# Side-chain changes in a nanobody against a Bacillota nucleotidyltransferase

The surface covered by the binder combines the N-terminal helix of a Bacillota nucleotidyltransferase with the edge of a strand near its C-terminus. The helix offers charged and polar side chains among hydrophobic ones, and the strand offers nonpolar side chains and exposed backbone. The binder was a nanobody (VHH) of 122 residues. All structures and binding effects described here were predicted, not measured, and may be mistaken.

Target sequence: MDNREISERINRFVESVIPEYNPEKIVLYGSYAKGTNNENSDIDIAIIVDEVKGSFLEKEARLYKIRRNIDSNIEPILIEKNSDRSGFLNHILSYGQILFSR

Starting nanobody: QVQLQESGGGLVQAGGSLRLSCAAAGRTSDIYSMGWFRQAPGKEREFVGTMNWRDGITYYADSVKGRFIISRDNAKNTVYLQMNSLKPEDTAVYYCAARAPGDGPYVIDQYWGQGTQVTVSS

Predicted complex (target, then binder):
């Protein structure tokens, strides 16, 4: 699968997520962002929102339903922008590729 | 690599209609999607709607569904926003946005126009 096909699938996932989550940013991270990916690598995507209303677990699970008809290698994670206690968000922003910014 | 120019903004009475246009220039052959965001005074920029350029599938914010319609003219690399049943709450600067491949694997660049004012009076 060439890089253009993968990028188009990533964009389709981003397009599907934006209306449902109103994210501030969507970020590609992990091996795909570092250029060390292979056929077995997950496509790691962070969806960064102001706040999650309702069940965080249900909202995160919904992302897996969205990816189902797009690419099963997409590995989404939902992040509230003001809840970066571990520094993970800052870390992925330091090298990640911005897929969307509002 | 992609330049976006909005037009068609203006003043309109509540219940009226307005059509915005956004022409893309530059490296337009690989555009993934084009769409619209808006920013009301004192608020963050918010999503309005987008169209995937490959299959024409559209997505809309809940606040505009059924009132706004995105369409395109492939020959002119232009996206349109038909805004019907306008409300004072639709008053904002409307920005055209495009998403296209950037330099490097899996890079997606996002481009913005300069914005066009829409004012809906009661």
């Amino acid at each position: 699968m060439d890089n253009r096909e993968i990028s188009e699938r990533i964009n389709r996932f981003v397009e599907s997520v934006i209306p449902e989550y109103n994210p501030e940013k969507i970020v590609l991270y992990g091996s795909y962002a570092k250029g060390t990916n292979n056929e077995n690598s997950d496509i790691d995507i962070a969806i960064i929102v102001d706040e999650v209303k309702g069940s965080f677990l249900e909202k995160e699970a919904r992302l897996y339903k969205i990816r189902r008809n797009i690419d099963s290698n997409i590995e989404p994670i939902l992040i509230e922008k003001n809840s970066d206690r571990s520094g993970f968000l800052n870390h992925i922003l330091s090298y990640g590729q911005i897929l969307f910014s509002r | 690599q992609v330049q976006l120019q909005e037009s068609g903004g203006g003043l309109v009475q509540a219940g009226g209609s307005l059509r915005l246009s956004c022409a893309a220039a530059g490296r337009t052959s690989d555009i993934y999607s084009m769409g619209w965001f808006r920013q009301a005074p004192g608020k963050e920029r918010e999503f309005v709607g987008t169209m995937n350029w490959r299959d024409g599938i559209t997505y809309y914010a809940d606040s505009v569904k059924g009132r706004f319609i995105i369409s395109r003219d492939n020959a002119k690399n232009t996206v349109y926003l038909q805004m019907n049943s306008l409300k004072p709450e639709d008053t904002a600067v409307y920005y055209c946005a495009a998403r296209a491949p950037g330099d490097g694997p899996y890079v997606i660049d996002q481009y913005w126009g300069q914005g066009t004012q829409v004012t809906v009076s009661s």

Residues are numbered sequentially along each chain, not by an antibody scheme. Mutations always refer to the binder, and each trial was compared with the parent sequence, the best design up to that point.

## Trial 1

Tyr32→Arg/Arg54→Val lowered predicted affinity, and the parent sequence was kept. In CDR1, Tyr32 had rested against target Ser7, Glu8 and Asn11; arginine hydrogen-bonded to Ser7 and stayed on Asn11 but left Glu8. In CDR2, valine gave up the salt bridge from Arg54 to target Glu8, and binder Asp55 also lost its bridge to target Arg12. The new hydrogen bonds probably could not repay two lost charge pairs.

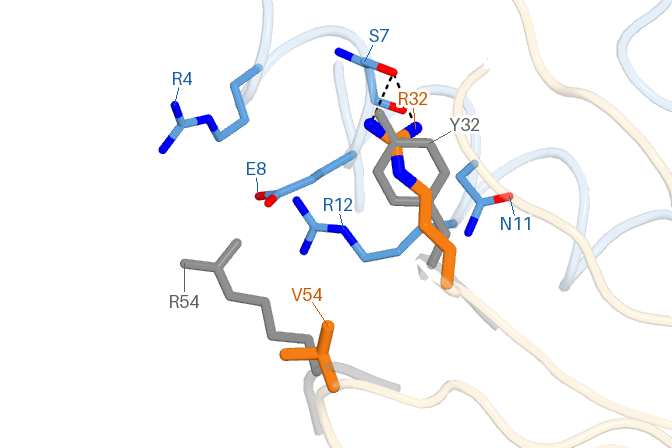
Tyr32→Arg/Arg54→Val near target Ser7, Glu8, Asn11 and Arg12, with old side chains in gray, new ones in orange and target residues in blue. These views use one predicted model apiece and draw its polar contacts as dashes; the text follows the consensus of the predictions, so the two can differ.

## Trial 2

Trp53→Leu/Tyr106→Phe gave a predicted gain and became the parent sequence. Position 53 in CDR2 made no stable contact with either side chain. In CDR3, removing the hydroxyl at 106 ended hydrogen bonds to target Asn3 and Asn37, but the ring still lay against the target's Asn3, Ile6 and Tyr32 and added packing with Ile10 and Asn37. A nonpolar ring may have suited this partly hydrophobic patch, although neither mutation was tested alone.

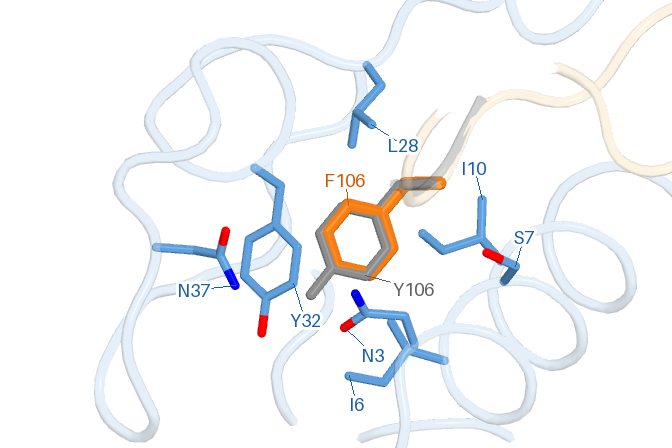
Tyr106→Phe with target Asn3, Ile6, Ile10, Tyr32 and Asn37.

## Trial 3

With Phe106→Asn/Gln110→Thr, computed binding went down sharply, and the pair was discarded. Asparagine lost all the ring's packing and only grazed target Gln97. Gln110, also in CDR3, had lain against target Phe100 and hydrogen-bonded to the Ser101 backbone, whereas the shorter threonine just brushed Leu99. The loop appeared to lose its grip on both helix and strand.

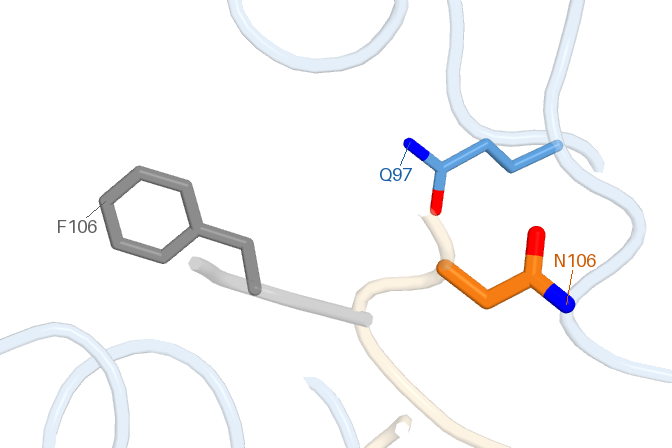
Phe106→Asn near target Gln97, with the old binder laid onto the new pose.

## Trial 4

Tyr59→Phe/Gln110→Leu was expected to be a much weaker binder and was not retained. Tyr59 in CDR2 had covered target Glu15, Ser16 and Pro19 and hydrogen-bonded to Ser16; phenylalanine kept only Pro19. Leu110 sat against target Phe100 and Ser101 but could not bond to the backbone. Each mutation removed a polar anchor, which plausibly outweighed the contacts gained elsewhere.

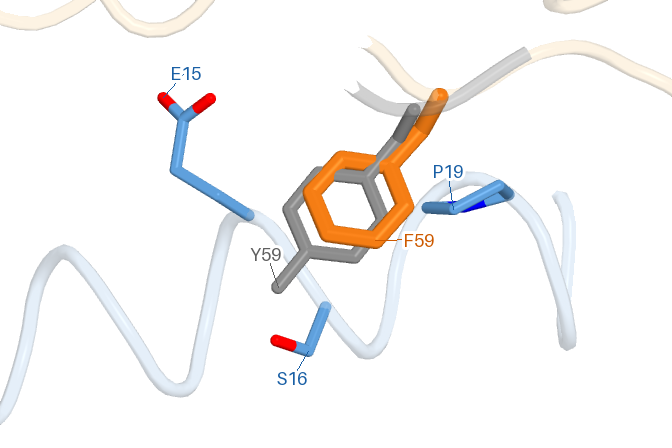
Tyr59→Phe with target Glu15, Ser16 and Pro19.

## Trial 5

Asp55→Pro/Ile108→Tyr produced a large predicted loss, leaving the parent sequence in place. Tyrosine at 108 in CDR3 kept isoleucine's contacts with target Asn11 and Leu99, reached Ile10 and hydrogen-bonded to Ser7. Proline, however, abolished the salt bridge to target Arg12, and the neighboring binder residues Asn52 and Arg54 lost their bonds to Glu15 and Glu8. Proline may have distorted CDR2, or the larger ring may have displaced the binder.

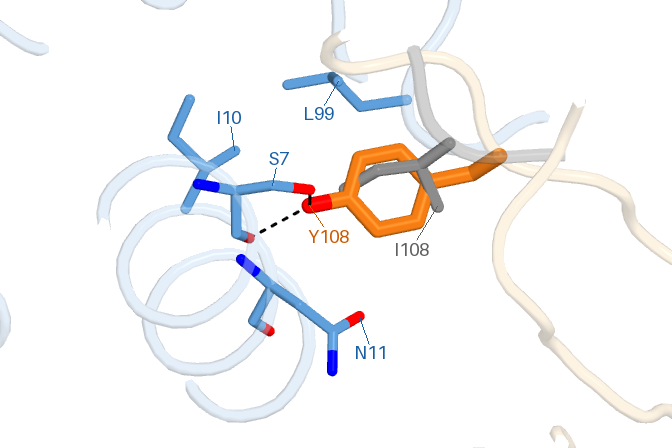
Ile108→Tyr with target Ser7, Ile10, Asn11 and Leu99.

## Trial 6

Predicted affinity fell steeply with Asn52→Arg/Arg99→Trp, which was dropped. Asn52 in CDR2 had hydrogen-bonded to target Glu15. Arg99 in CDR3 had touched target Val14 and bonded to Asn11 and the Leu99 backbone. The variant could not be placed reliably on the target, so its contacts were unknown and neither mutation could be singled out.

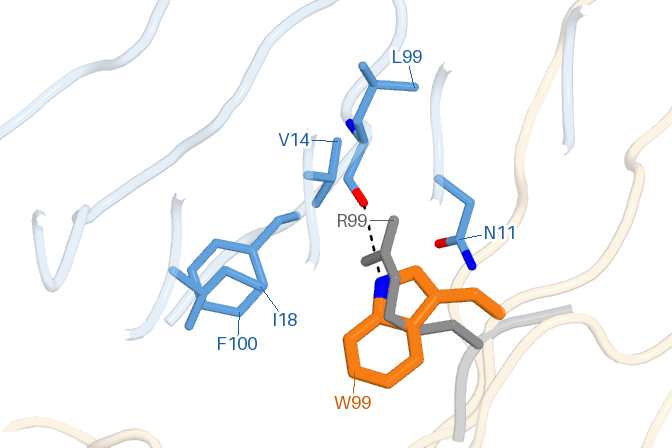
Arg99→Trp with target Asn11, Val14, Ile18, Leu99 and Phe100.

## Trial 7

Ser33→Asp/Arg54→Gln decreased predicted affinity greatly and was rejected. No dependable binding mode emerged. Ser33 in CDR1 had hydrogen-bonded to target Glu15, so aspartate would have set one negative charge against another. Glutamine also removed the positive charge that had paired with target Glu8. Both changes probably made the binder a poorer match for these acidic residues.

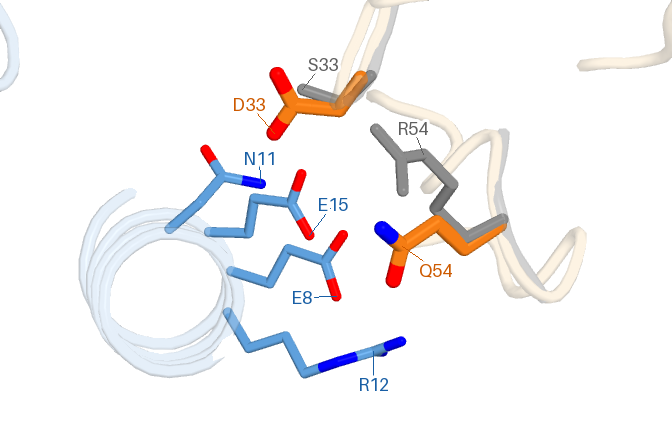
Ser33→Asp/Arg54→Gln near target Glu8, Asn11, Arg12 and Glu15, with the variant laid onto the earlier design's pose.

## Trial 8

Ser33→Thr raised predicted affinity and was carried forward. Threonine kept the hydrogen bond to target Glu15 and added one to Asn11. Binder Asn52 gained contact with target Arg12, while binder Arg99 lost its bond to the strand backbone. The added methyl group may have steadied the hydroxyl between its two partners on the helix.

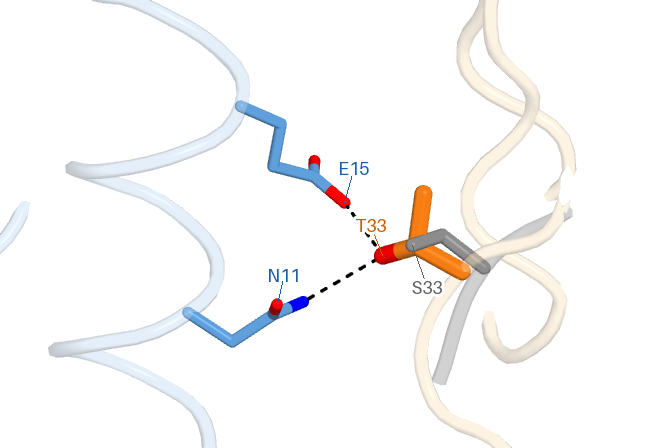
Ser33→Thr with target Asn11 and Glu15.

## Trial 9

Computed binding went up with Arg99→Trp/Ile108→Leu, which became the parent sequence. Tryptophan left target Asn11 and Val14 to lie against Ile18 and Phe100, and it hydrogen-bonded to the Leu99 backbone. An indole seemed well suited here, offering both a broad nonpolar face and an NH donor. Leu108 kept target Asn11 and Leu99 but not Ile10, and binder Phe106 moved off Asn3 and Ile6. The two mutations shared the credit, but tryptophan was evidently tolerated in this setting, casting suspicion on Arg52 in trial 6.

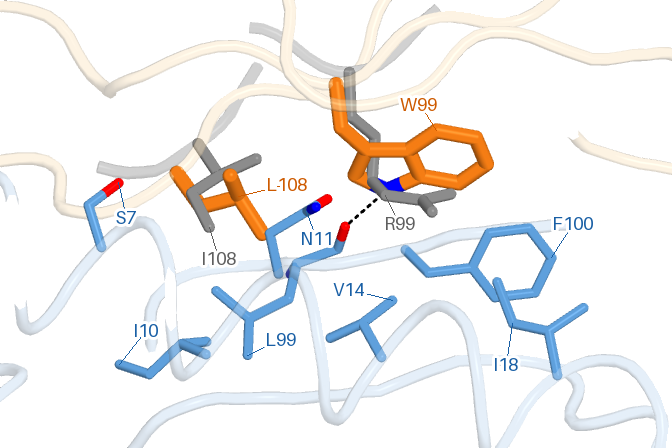
Arg99→Trp/Ile108→Leu with target Asn11, Val14, Ile18, Leu99 and Phe100.

## Trial 10

Asp55→Met/Leu108→Ile brought a large predicted loss and was set aside. Methionine only skimmed target Arg12, where aspartate had formed a salt bridge, while isoleucine touched the same Asn11 and Leu99 as leucine. The binder shifted, and its Trp99 came off target Ile18. The missing charge pair was the more obvious explanation, though the altered branching at 108 may have contributed.

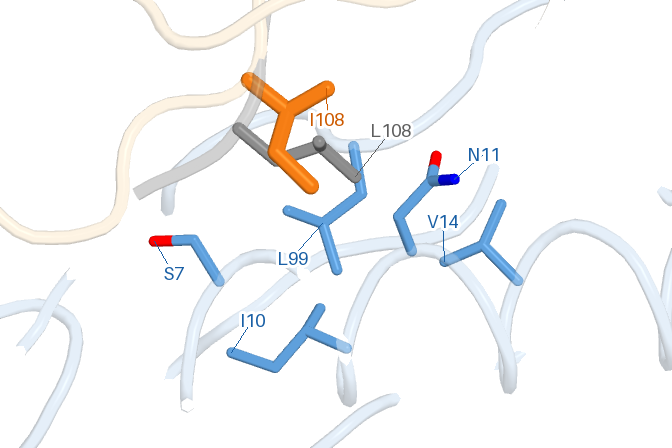
Leu108→Ile with target Ile10, Asn11, Val14 and Leu99.

## Trial 11

Predicted affinity decreased with Tyr32→Ala, so tyrosine stayed. It had hydrogen-bonded to target Ser7 and covered Ser7, Glu8 and Asn11; alanine scarcely reached Asn11. Binder Asp30 also lost a salt bridge to target Arg4, and binder Phe37 and Trp99 left Ile18. This single mutation suggested that the ring helped seat the whole binder along the helix.

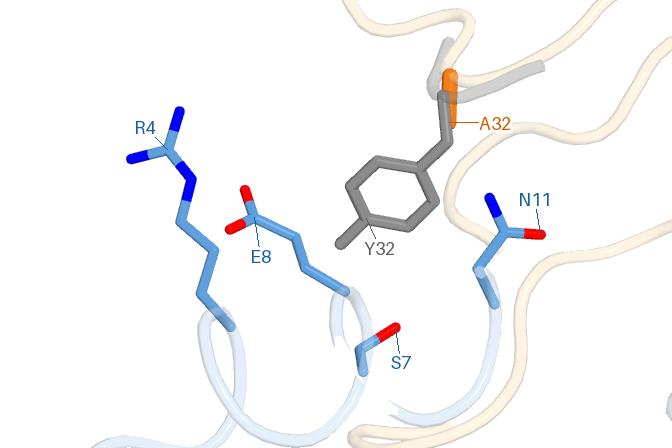
Tyr32→Ala with target Arg4, Ser7, Glu8 and Asn11.

## Trial 12

Tyr32→Arg/Ile57→Tyr was expected to be a far weaker binder and was not kept. It yielded no trustworthy complex. Arginine removed the ring from target Ser7, Glu8 and Asn11, as in trial 1, while Ile57 in CDR2 had made only marginal contact with Arg12. The old contacts did not explain why this loss was so much larger.

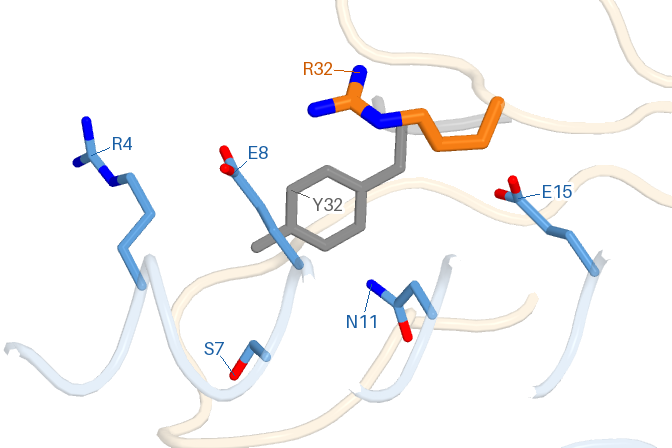
Tyr32→Arg with target Arg4, Ser7, Glu8, Asn11 and Glu15.

## Trial 13

Asp55→Leu/Leu108→Lys sent computed binding far down, and the parent sequence was retained. The variant's position on the target was uncertain. Leucine could not replace the salt bridge to target Arg12, and lysine would have brought a charge to the site against target Asn11 and Leu99, where burial is likely to be costly. Either mutation could have been responsible.

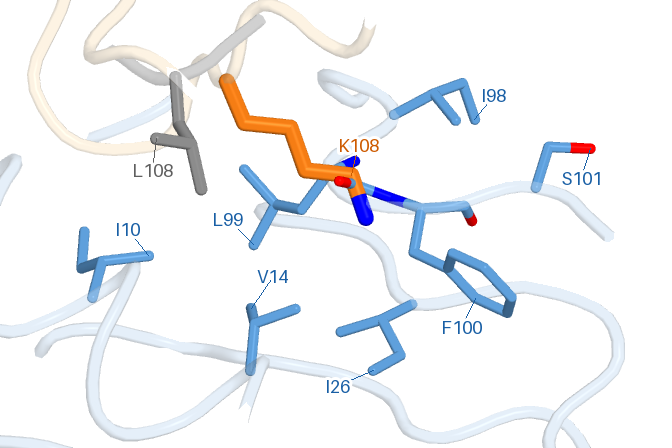
Leu108→Lys near target Ile10, Val14, Leu99 and Phe100, with the variant laid onto the earlier design's pose.

## Trial 14

Thr33→Ser resulted in a predicted loss, and threonine was kept. Both residues hydrogen-bonded to target Asn11 and Glu15, so the extra bond seen in trial 8 could not alone account for threonine's advantage. Framework Trp112 of the binder lost contact with target Phe100 and Arg102. The methyl group may have helped position the binder, but the local contacts left this unresolved.

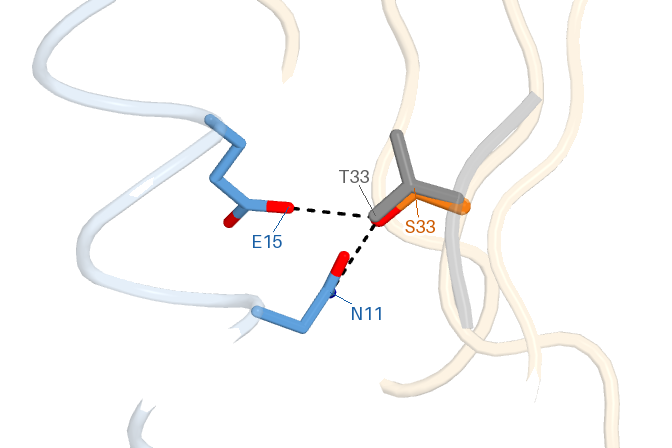
Thr33→Ser with target Asn11 and Glu15.

## Trial 15

Predicted affinity fell markedly with Pro105→Asp/Val107→His, and neither mutation was adopted. In CDR3, the Pro105 backbone had bonded to target Gln97, while Val107 had made backbone hydrogen bonds with target Ser7 and Gln97 and nestled against Ser7 and Leu28. Aspartate hardly reached target Asn3, and histidine engaged only Gln97. The binder shifted and lost its salt bridge to Arg12. Rigid proline and compact valine had probably held the loop between helix and strand.

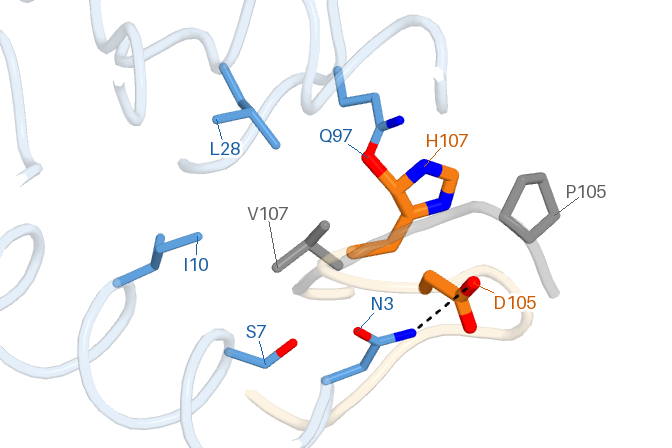
Pro105→Asp/Val107→His with target Asn3, Ser7, Leu28 and Gln97.

## Trial 16

Asp55→Asn/Trp99→Asn caused a large decrease in predicted affinity and was discarded. No reliable arrangement of the complex was found. Asparagine at 55 kept aspartate's shape but lacked the charge that had paired with target Arg12. At 99 it was probably too small and polar to span target Ile18 and Phe100 while bonding to the Leu99 backbone.

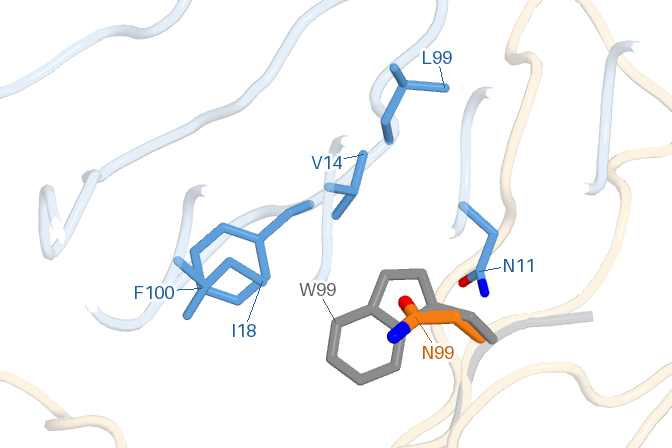
Trp99→Asn near target Val14, Ile18, Leu99 and Phe100, with the variant laid onto the earlier design's pose.

## Trial 17

For Asn52→Arg/Tyr59→Ala, computed binding went down steeply, and the parent sequence stood. Arginine replaced the hydrogen bond to target Glu15 with a salt bridge, but it lay close to the like-charged Arg12, which lost its pairing with binder Asp55. Alanine kept only target Pro19, surrendering Glu15 and Ser16. Repulsion and lost coverage of the helix seemed to outweigh the new bridge.

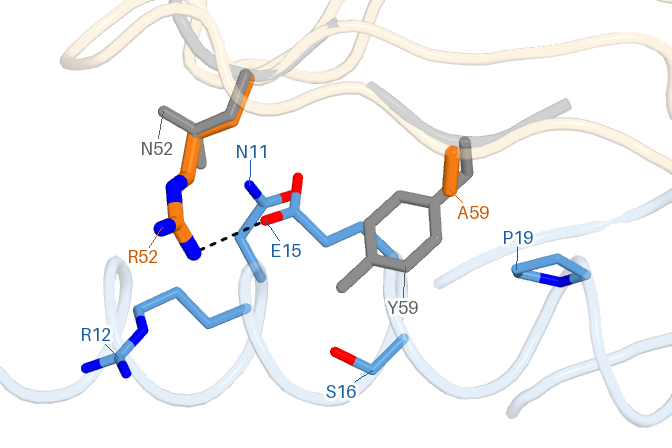
Asn52→Arg/Tyr59→Ala with target Arg12, Glu15, Ser16 and Pro19.

## The final design and what the target favors

The best design, from trial 9, carried Ser33→Thr/Trp53→Leu/Arg99→Trp/Tyr106→Phe/Ile108→Leu. It had a confidently modelled interface and was expected to be a much stronger binder than the starting nanobody.

Final sequence: QVQLQESGGGLVQAGGSLRLSCAAAGRTSDIYTMGWFRQAPGKEREFVGTMNLRDGITYYADSVKGRFIISRDNAKNTVYLQMNSLKPEDTAVYYCAAWAPGDGPFVLDQYWGQGTQVTVSS

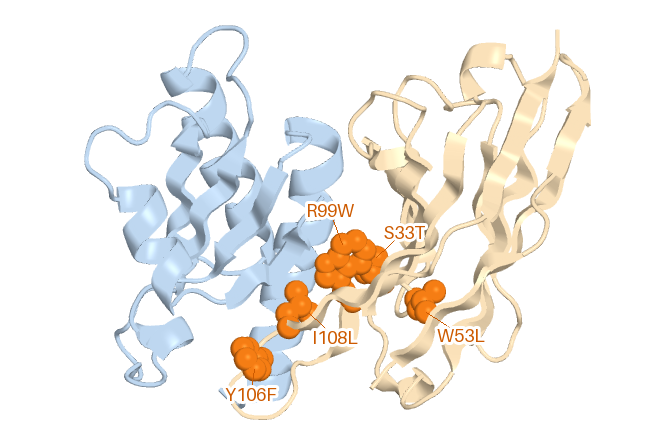
The whole final complex, with the target in pale blue, the binder in pale orange and side chains that differ from the start as orange spheres.

Along the target helix, the predictions favored a precise polar match: binder Tyr32 over Ser7, Glu8 and Asn11, Thr33 between Asn11 and Glu15, neutral Asn52 at Glu15, acidic Asp55 opposite Arg12, and Tyr59 bonding to Ser16. Only positions 32 and 33 were tested singly, so the other preferences are less certain.

Toward the strand, they favored nonpolar side chains combined with backbone hydrogen bonds. Binder Trp99 joined framework Phe37 on target Ile18 and Phe100, Leu108 covered Leu99, Pro105, Phe106 and Val107 engaged Gln97, and Gln110 bonded to the Ser101 backbone.

The predictions argued against removing the charge at binder position 55, placing arginine at 52 or an acid at 33, and giving up the tyrosines at 32 and 59 or the glutamine at 110. They also disfavored small polar residues at 99 and 106, a charge at 108, and replacing Pro105 and Val107 together. New contacts generally did not compensate when these anchors were lost.